Ranking nanobody variants against MsrA

The target was peptide methionine sulfoxide reductase MsrA: MFNFKILIFIYIIFFSPNLMATPKTEKATFAGGCFWCMEGPFESLPGVISVVAGYSGGKEFYPTYQEVSRGKTGHRESVQIEFDSSKIRYEELLTVFWNQIDPTDNGGQFADRGNQYRTGIFYHNQTQKKAAEKSKREISESKKFPGSIVVEIIPFTSFYPAEDYHQNYYKTNSEQYKKYKKYSGREDYLEKMCRQR

The starting nanobody, numbered sequentially rather than by an antibody scheme, was: QLQLVESGGGLVQAGGSMRLSCAASGSVSLENVGWHRQAPGKQRELVAAIARHGAGYDDSVKGRFTISRDNTKNTVYLQMNSLKVEDTAVYYCARLELGPGLTFKYWGQGTQVTVSS

Computed backbone of the complex, before any changes:
Amino acid sequence: MFNFKILIFIYIIFFSPNLMATPKTEKATFAGGCFWCMEGPFESLPGVISVVAGYSGGKEFYPTYQEVSRGKTGHRESVQIEFDSSKIRYEELLTVFWNQIDPTDNGGQFADRGNQYRTGIFYHNQTQKKAAEKSKREISESKKFPGSIVVEIIPFTSFYPAEDYHQNYYKTNSEQYKKYKKYSGREDYLEKMCRQR
Amino acid sequence: QLQLVESGGGLVQAGGSMRLSCAASGSVSLENVGWHRQAPGKQRELVAAIARHGAGYDDSVKGRFTISRDNTKNTVYLQMNSLKVEDTAVYYCARLELGPGLTFKYWGQGTQVTVSS
């Protein structure tokens, strides 16, 4: 006289539709000069899923680093960010972007000179275009920077990932990256601008 | 025809100051320039570089050395303060040629700096 029927209670967790936000992934594409310097600032942000270094803005298909680095293509060194729009807003990404560049330099960034190093915001839709335009007006009106804000706001067309050895360079070649950032003048400029905020 | 020329080296006592100059002999941009040094028996090392809007320094000289540019004279300077015996070296300027790494071209002949105790 021992029949213990073990009743396995299947605990059905009822999820309210209001408690389960569907993840919305969006893409943002920025050119801020050397793409080694642009990966880290975005990868550290909660809600950013991935950051990929690559080329954007030109008409050339599947360009190599060597082709872009000669400055003869229309492509710029860029990062493409995949982000969860329920966790981080495009406007927050814009804030990080503005903090990483000299927005008054129309010939490159710091010691990196040429078209491939020109700054730009490649918008993927009209909402991004409007947010970028608003952020550019706010930066210009703040008088934080000496001179005109020359960052271009451009329709996104294409993005080609850079070669694998360029991805996460700030992690995989950290000593060379730190030396590059130090002697390019970028680190010194950004520190000075941070103190002036 | 592009050539950089260093000047301003010599003998100085420890704790003293000295200013080195780097000039181009032709129409060349000194927008991106690095100062290097080579002590006896050691490899040449970058100690300071200047770019469009910023400068960088090796940790061994930061706070003591200042790199600057005078565009009216087309000249880059290295102001060296609080000099130490270990700063004794031949100092070279070179144009910083950027790509994915730091490369330098158009090396000058060098100028000797000797810091006596």

All structures and outcomes described here are a model's predictions, plausible but not verified by experiment.

The first mutant combined G54E, G56A and Y57V in the binder's CDR2, and it ranked worse than its parent, the starting design. E54 lay against target G185 and Y189 and formed a salt bridge with K192, but it also brought a negative charge close to D188. A56 met target K182 and Y183, and V57 kept the backbone hydrogen bond to K182. Nearby, hydrogen bonds from binder H53 to target D102 and from binder A55 to target D188 disappeared. Repulsion or the loss of two flexible glycines may have unsettled the loop.

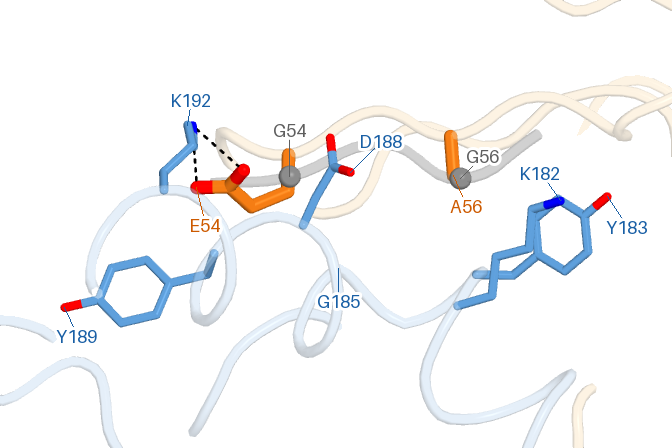
G54E and G56A beside target K182, Y183, D188, Y189 and K192, with old side chains gray, new ones orange and target residues blue. These views use one predicted model apiece and draw its polar contacts as dashes; some don't hold up in repeat predictions, and the text doesn't count them.

E31R and N32D in CDR1, together with L102V in CDR3, scored far below the parent. In the parent, N32 hydrogen-bonded to the backbone of target A111, L102 rested against target K179, Y180 and Y183, and E31 only grazed target R113. The mutant could not be placed reliably on the target, so its contacts offered no explanation. A charge beside A111, a shorter side chain against the tyrosines or an arginine near R113 could each have been unfavorable.

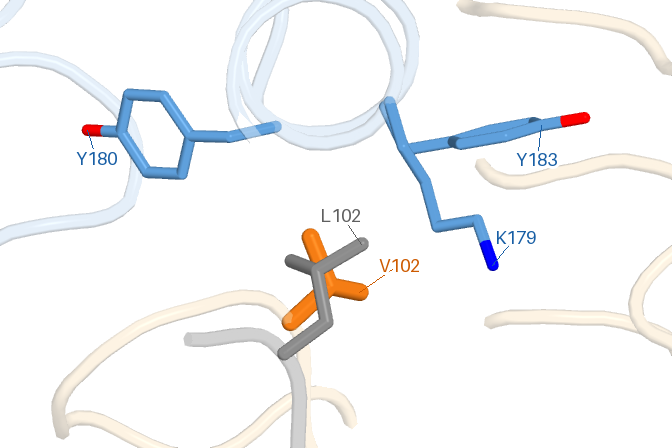
L102V with target K179, Y180 and Y183.

The single CDR3 replacement P100H ranked better, and this mutant became the parent. Proline had touched target W36 and Y65. Histidine kept both, reached C34, F35 and Y117, and formed a hydrogen bond to E77. Its flat ring carries polar nitrogens, which probably suited a pocket that combines aromatic walls with an acidic group. The gain came even though binder L98 lost its packing against target D112.

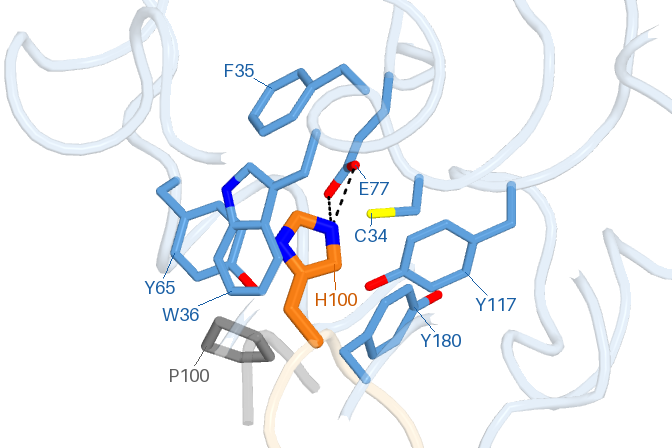
P100H among target C34, F35, W36, Y65, E77, Y117 and Y180.

H100I, at the same position, scored below the new parent. Isoleucine touched only target W36 and Y65, as proline had, giving up the wider contacts and the hydrogen bond to E77. Hydrophobic bulk alone was apparently a poor substitute for a polar ring, and histidine stayed.

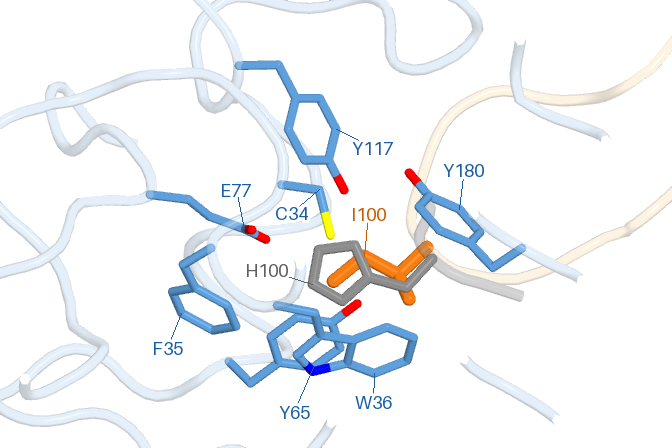
H100I among target C34, F35, W36, Y65, E77, Y117 and Y180.

A mutant with one replacement in each CDR, N32Y, A49I and G99I, ranked far worse. The original residues were all fairly small: N32 sat against target A111, A49 against target Y183, and G99 just within reach of target D112 and Y180. Enlarging all three may have crowded the interface, but no dependable arrangement of the complex emerged, and no single replacement could be blamed.

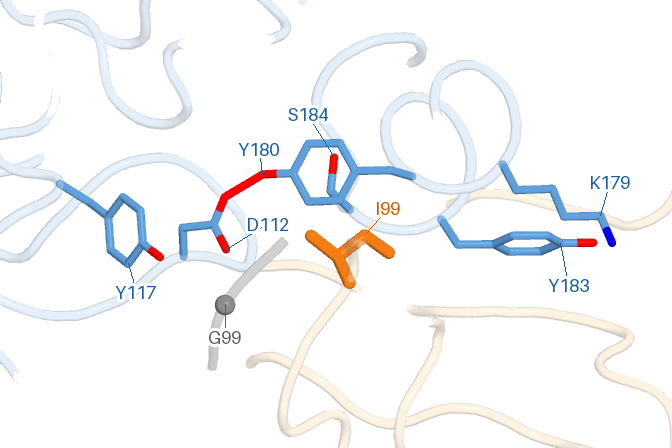
G99I, with the mutant laid onto the parent's pose, near target D112, Y117, Y180, Y183 and S184.

R52Y and H53R in CDR2, combined with L98Q in CDR3, scored above the parent, and all three were carried forward. R52 had formed a salt bridge with target D105 while sitting close to the positive R113; tyrosine lay against both without that repulsion. R53 turned histidine's hydrogen bond with target D102 into a salt bridge, kept the contact with Y189 and added F110. Where L98 had only brushed target D112, Q98 leaned on R113 and hydrogen-bonded to its backbone. Each change was chemically reasonable, but this comparison could not divide the credit.

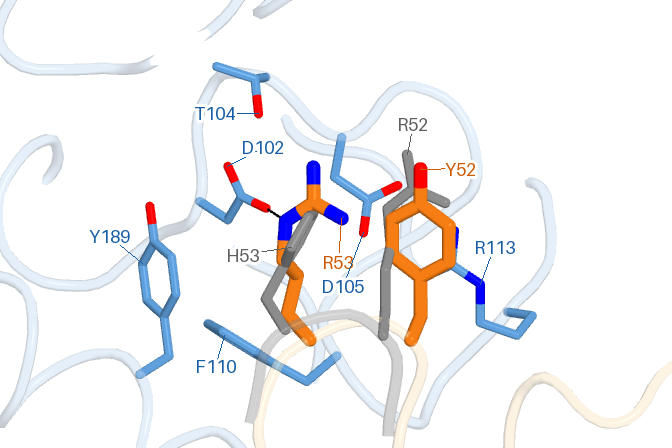
H53R and R52Y with target D102, D105, F110, R113 and Y189.

R53G then removed one of those CDR2 side chains, and the mutant ranked about level with the parent. The salt bridge to target D102 vanished and the contacts with F110 and Y189 became faint, while binder Y52 picked up a contact with target F110. Either the tyrosine compensated or the arginine had contributed little, as can happen when a salt bridge competes with water. The parent kept R53.

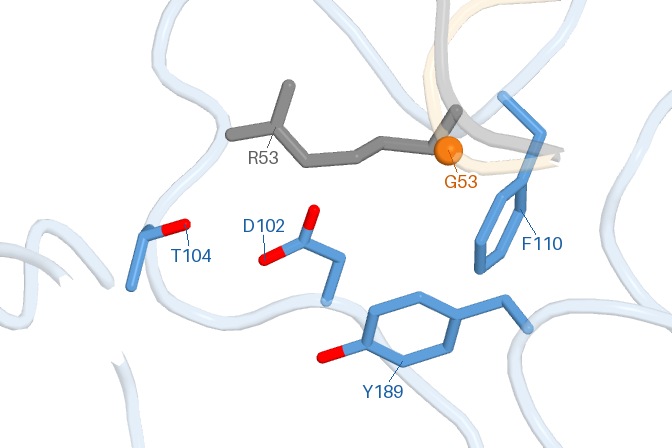
R53G with target D102, T104, F110 and Y189.

With Q98S in CDR3, the design ranked better and became the next parent. Serine preserved the hydrogen bond to the backbone of target R113, but it packed against D112 where glutamine had packed against R113. Its neighbors gained as well: binder L96 met target A111, and the backbone of binder G99 hydrogen-bonded to target D112. The shorter polar side chain probably let this stretch of the loop settle closer to the surface.

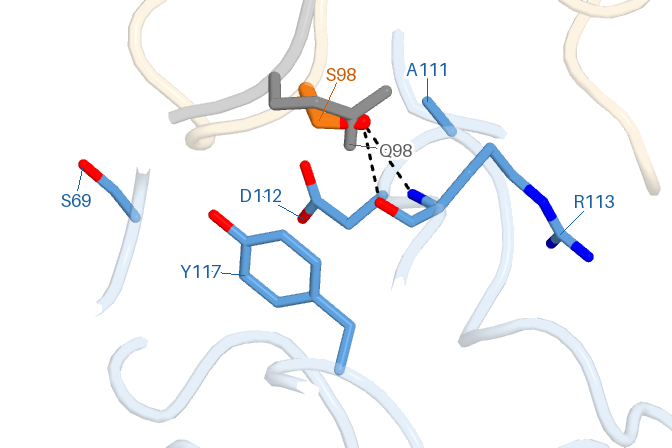
Q98S with target S69, A111, D112, R113 and Y117.

Y52E in CDR2 scored below this parent. Tyrosine had spanned target D105 and R113, whereas glutamate touched only R113 and formed no salt bridge with it. Added packing between binder R53 and target D102 did not make up the difference. With opposite target charges flanking the position, a neutral ring may have fitted more easily than a charge of either sign.

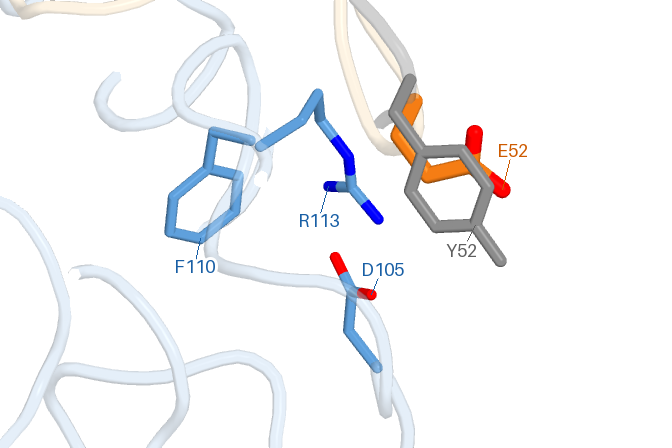
Y52E with target D105, F110 and R113.

A55S, also in CDR2, left the ranking essentially unchanged and was not kept. Alanine and serine both hydrogen-bonded to target D188 through their backbone, and the added hydroxyl found no partner on the target.

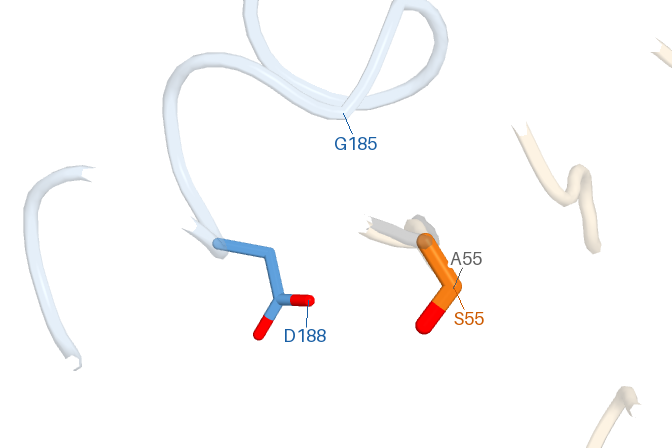
A55S with target G185 and D188.

The larger replacement A55H scored about the same as the parent too. Histidine retained the backbone bond to target D188 and added another from its side chain, while binder N32 lost its hydrogen bond to target A111. The gain and loss may have offset each other, or both may have been minor. Alanine remained.

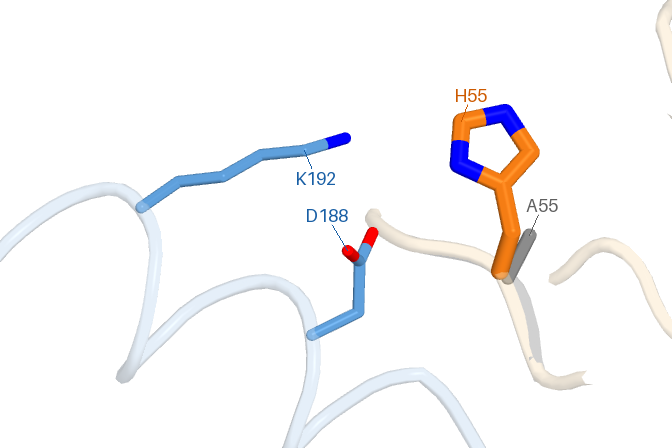
A55H with target D188 and K192.

At the adjacent CDR2 position, G54L ranked worse. Glycine had scarcely reached the target, while leucine covered its F110, G185, D188 and Y189, and binder A51 gained a contact with target S184. In exchange, binder R53 lost its packing against target F110 and Y189, and binder L96 left target A111. Since removing the R53 side chain had been tolerated, its displacement was unlikely to be the whole cause. The loop may have depended on the small size or backbone freedom of glycine, which would also fit the earlier mutant containing G54E.

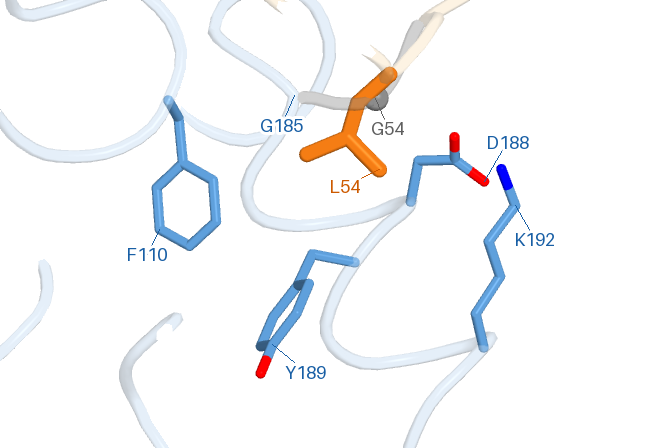
G54L with target F110, G185, D188, Y189 and K192.

Combining E31Y in CDR1 with Y52R and R53H, which restored the starting CDR2, gave a mutant that scored below the parent. Y31 gained packing against target R113. R52 recovered its salt bridge to target D105 along with its uncomfortable proximity to R113, and H53 traded the salt bridge with target D102 for a hydrogen bond and lost F110. The result was consistent with a preference for a neutral residue at binder position 52, although it did not isolate that replacement.

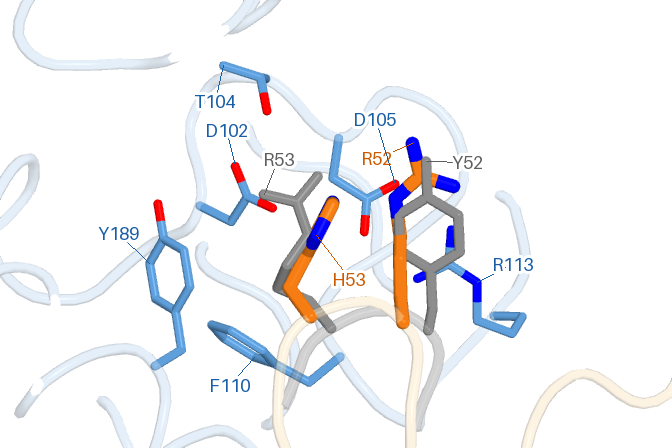
R53H and Y52R with target D102, D105, F110, R113 and Y189.

A55T in CDR2 ranked alongside the parent and was not carried forward. Threonine kept the backbone hydrogen bond to target D188 and supplied a side-chain bond as well. As with histidine, the extra bond brought no evident benefit, suggesting that side-chain identity mattered little here.

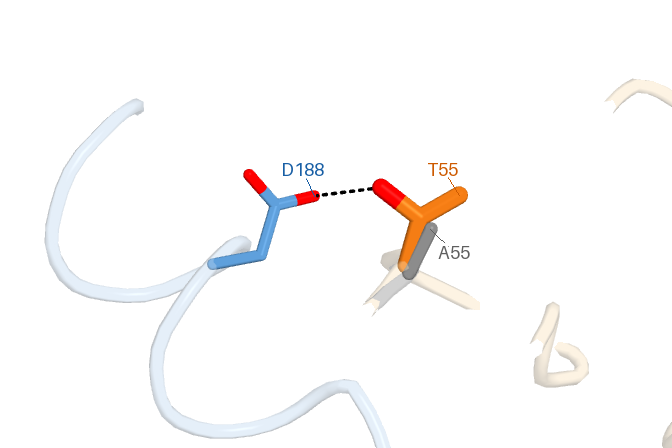
A55T with target D188.

Farther along CDR2, Y57L also scored on a par with the parent, which stayed as it was. The hydrogen bond from this position to target K182 came from the backbone, so leucine could make it as tyrosine had. Binder N32 again lost its hydrogen bond to target A111 without an apparent penalty.

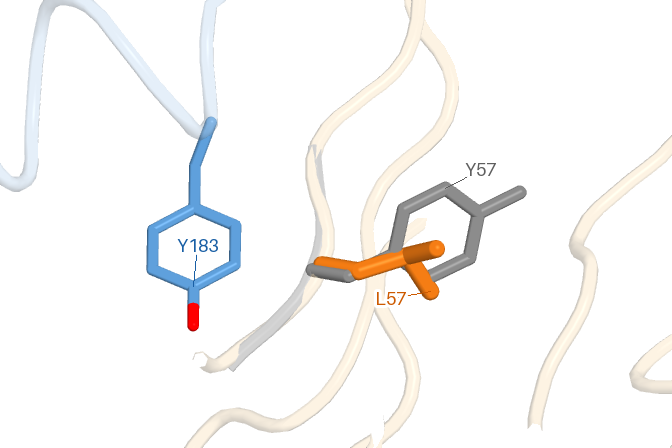
Y57L with target Y183.

The CDR2 replacements A51S, R53Y and A55S together ranked far worse. S51 gave up alanine's contact with target A111 and only skimmed S184 and G185. Y53 replaced the salt bridge with hydrogen bonds to target D102 and D105 and lay against F110, G185 and Y189, while S55 kept the backbone bond to target D188. Meanwhile binder Y52 lost target D105 and R113, and binder L96 lost target A111. Because A55S alone had been neutral, suspicion fell on the other two replacements. The new tyrosine may have displaced its neighbor, or serine may have suited the nonpolar contact less well than alanine.

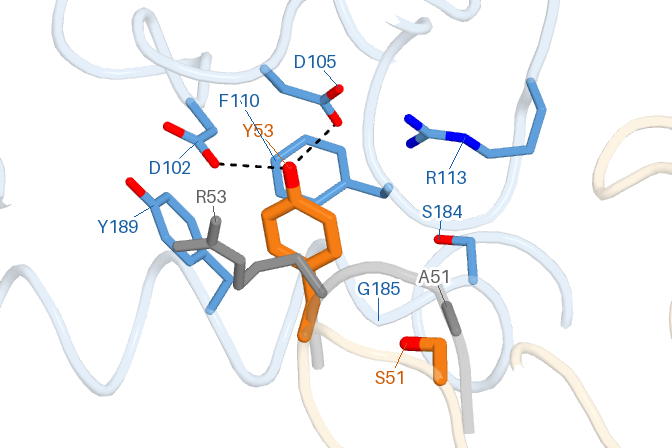
R53Y and A51S with target D102, D105, F110, R113, S184, G185 and Y189.

N32S in CDR1, with G99I and L102I in CDR3, scored below the parent. S32 had no stable contact in place of asparagine's hold on target A111. I99 pressed against target A111, Y180, Y183 and S184 but lacked glycine's backbone hydrogen bonds to Y65 and D112. I102 kept target K179 and lost Y180 and Y183. The losses extended to binder Y57, L96 and S98, which gave up a hydrogen bond to target K182, packing against A111 and a hydrogen bond to R113, respectively. This pattern suggested a shift in how the nanobody sat, though its cause could not be assigned to one replacement.

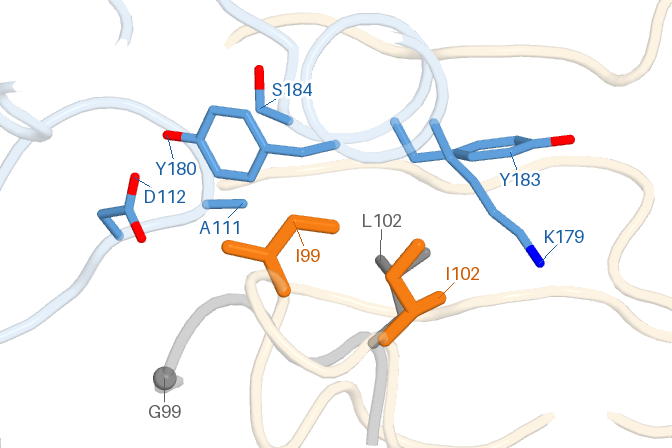
G99I and L102I, with the parent laid onto the mutant's pose, near target A111, D112, K179, Y180, Y183 and S184.

The best design overall was the Q98S mutant, which differed from the start by R52Y, H53R, L98S and P100H. It ranked far better than the starting nanobody, and its interface was predicted with confidence.

Its sequence was: QLQLVESGGGLVQAGGSMRLSCAASGSVSLENVGWHRQAPGKQRELVAAIAYRGAGYDDSVKGRFTISRDNTKNTVYLQMNSLKVEDTAVYYCARLESGHGLTFKYWGQGTQVTVSS

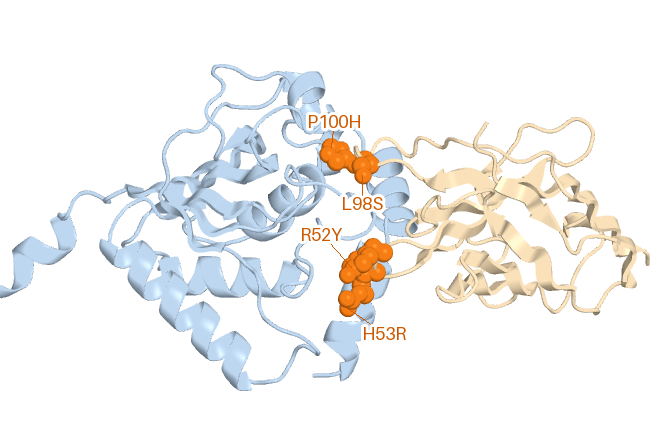
The whole final complex, with the target pale blue, the binder pale orange and the side chains that differ from the start shown as orange spheres.

Against this target, the predictions most clearly favored two features of CDR3, each supported by a single replacement. One was histidine at binder position 100, a polar ring that sat among target C34, W36, Y65, Y117 and Y180 and hydrogen-bonded to E77. The other was a small polar residue, serine, at position 98 beside target D112 and R113. The best design also kept G99 for backbone bonds to target Y65 and D112, and L102 against target K179, Y180 and Y183, although these two were only ever changed in combinations.

In CDR2, the predictions favored a neutral aromatic residue at position 52, next to target D105 and R113, and glycine at position 54. Position 53 accepted arginine or glycine, and positions 55 and 57, which bonded through their backbones, tolerated each single replacement tried. The rest of the modelled interface came from binder N32, A51 and L96 around target A111, binder L46, A49 and D58 at target Y183, and a salt bridge from binder D59 to target K182.

The predictions disfavored proline or isoleucine at binder position 100, a charge at 52, bulk at 54, and combined replacements that disturbed the close fit around target A111 and Y183. Extra contacts were not enough in themselves, since several mutants gained them at one residue, lost them at its neighbors and ranked worse.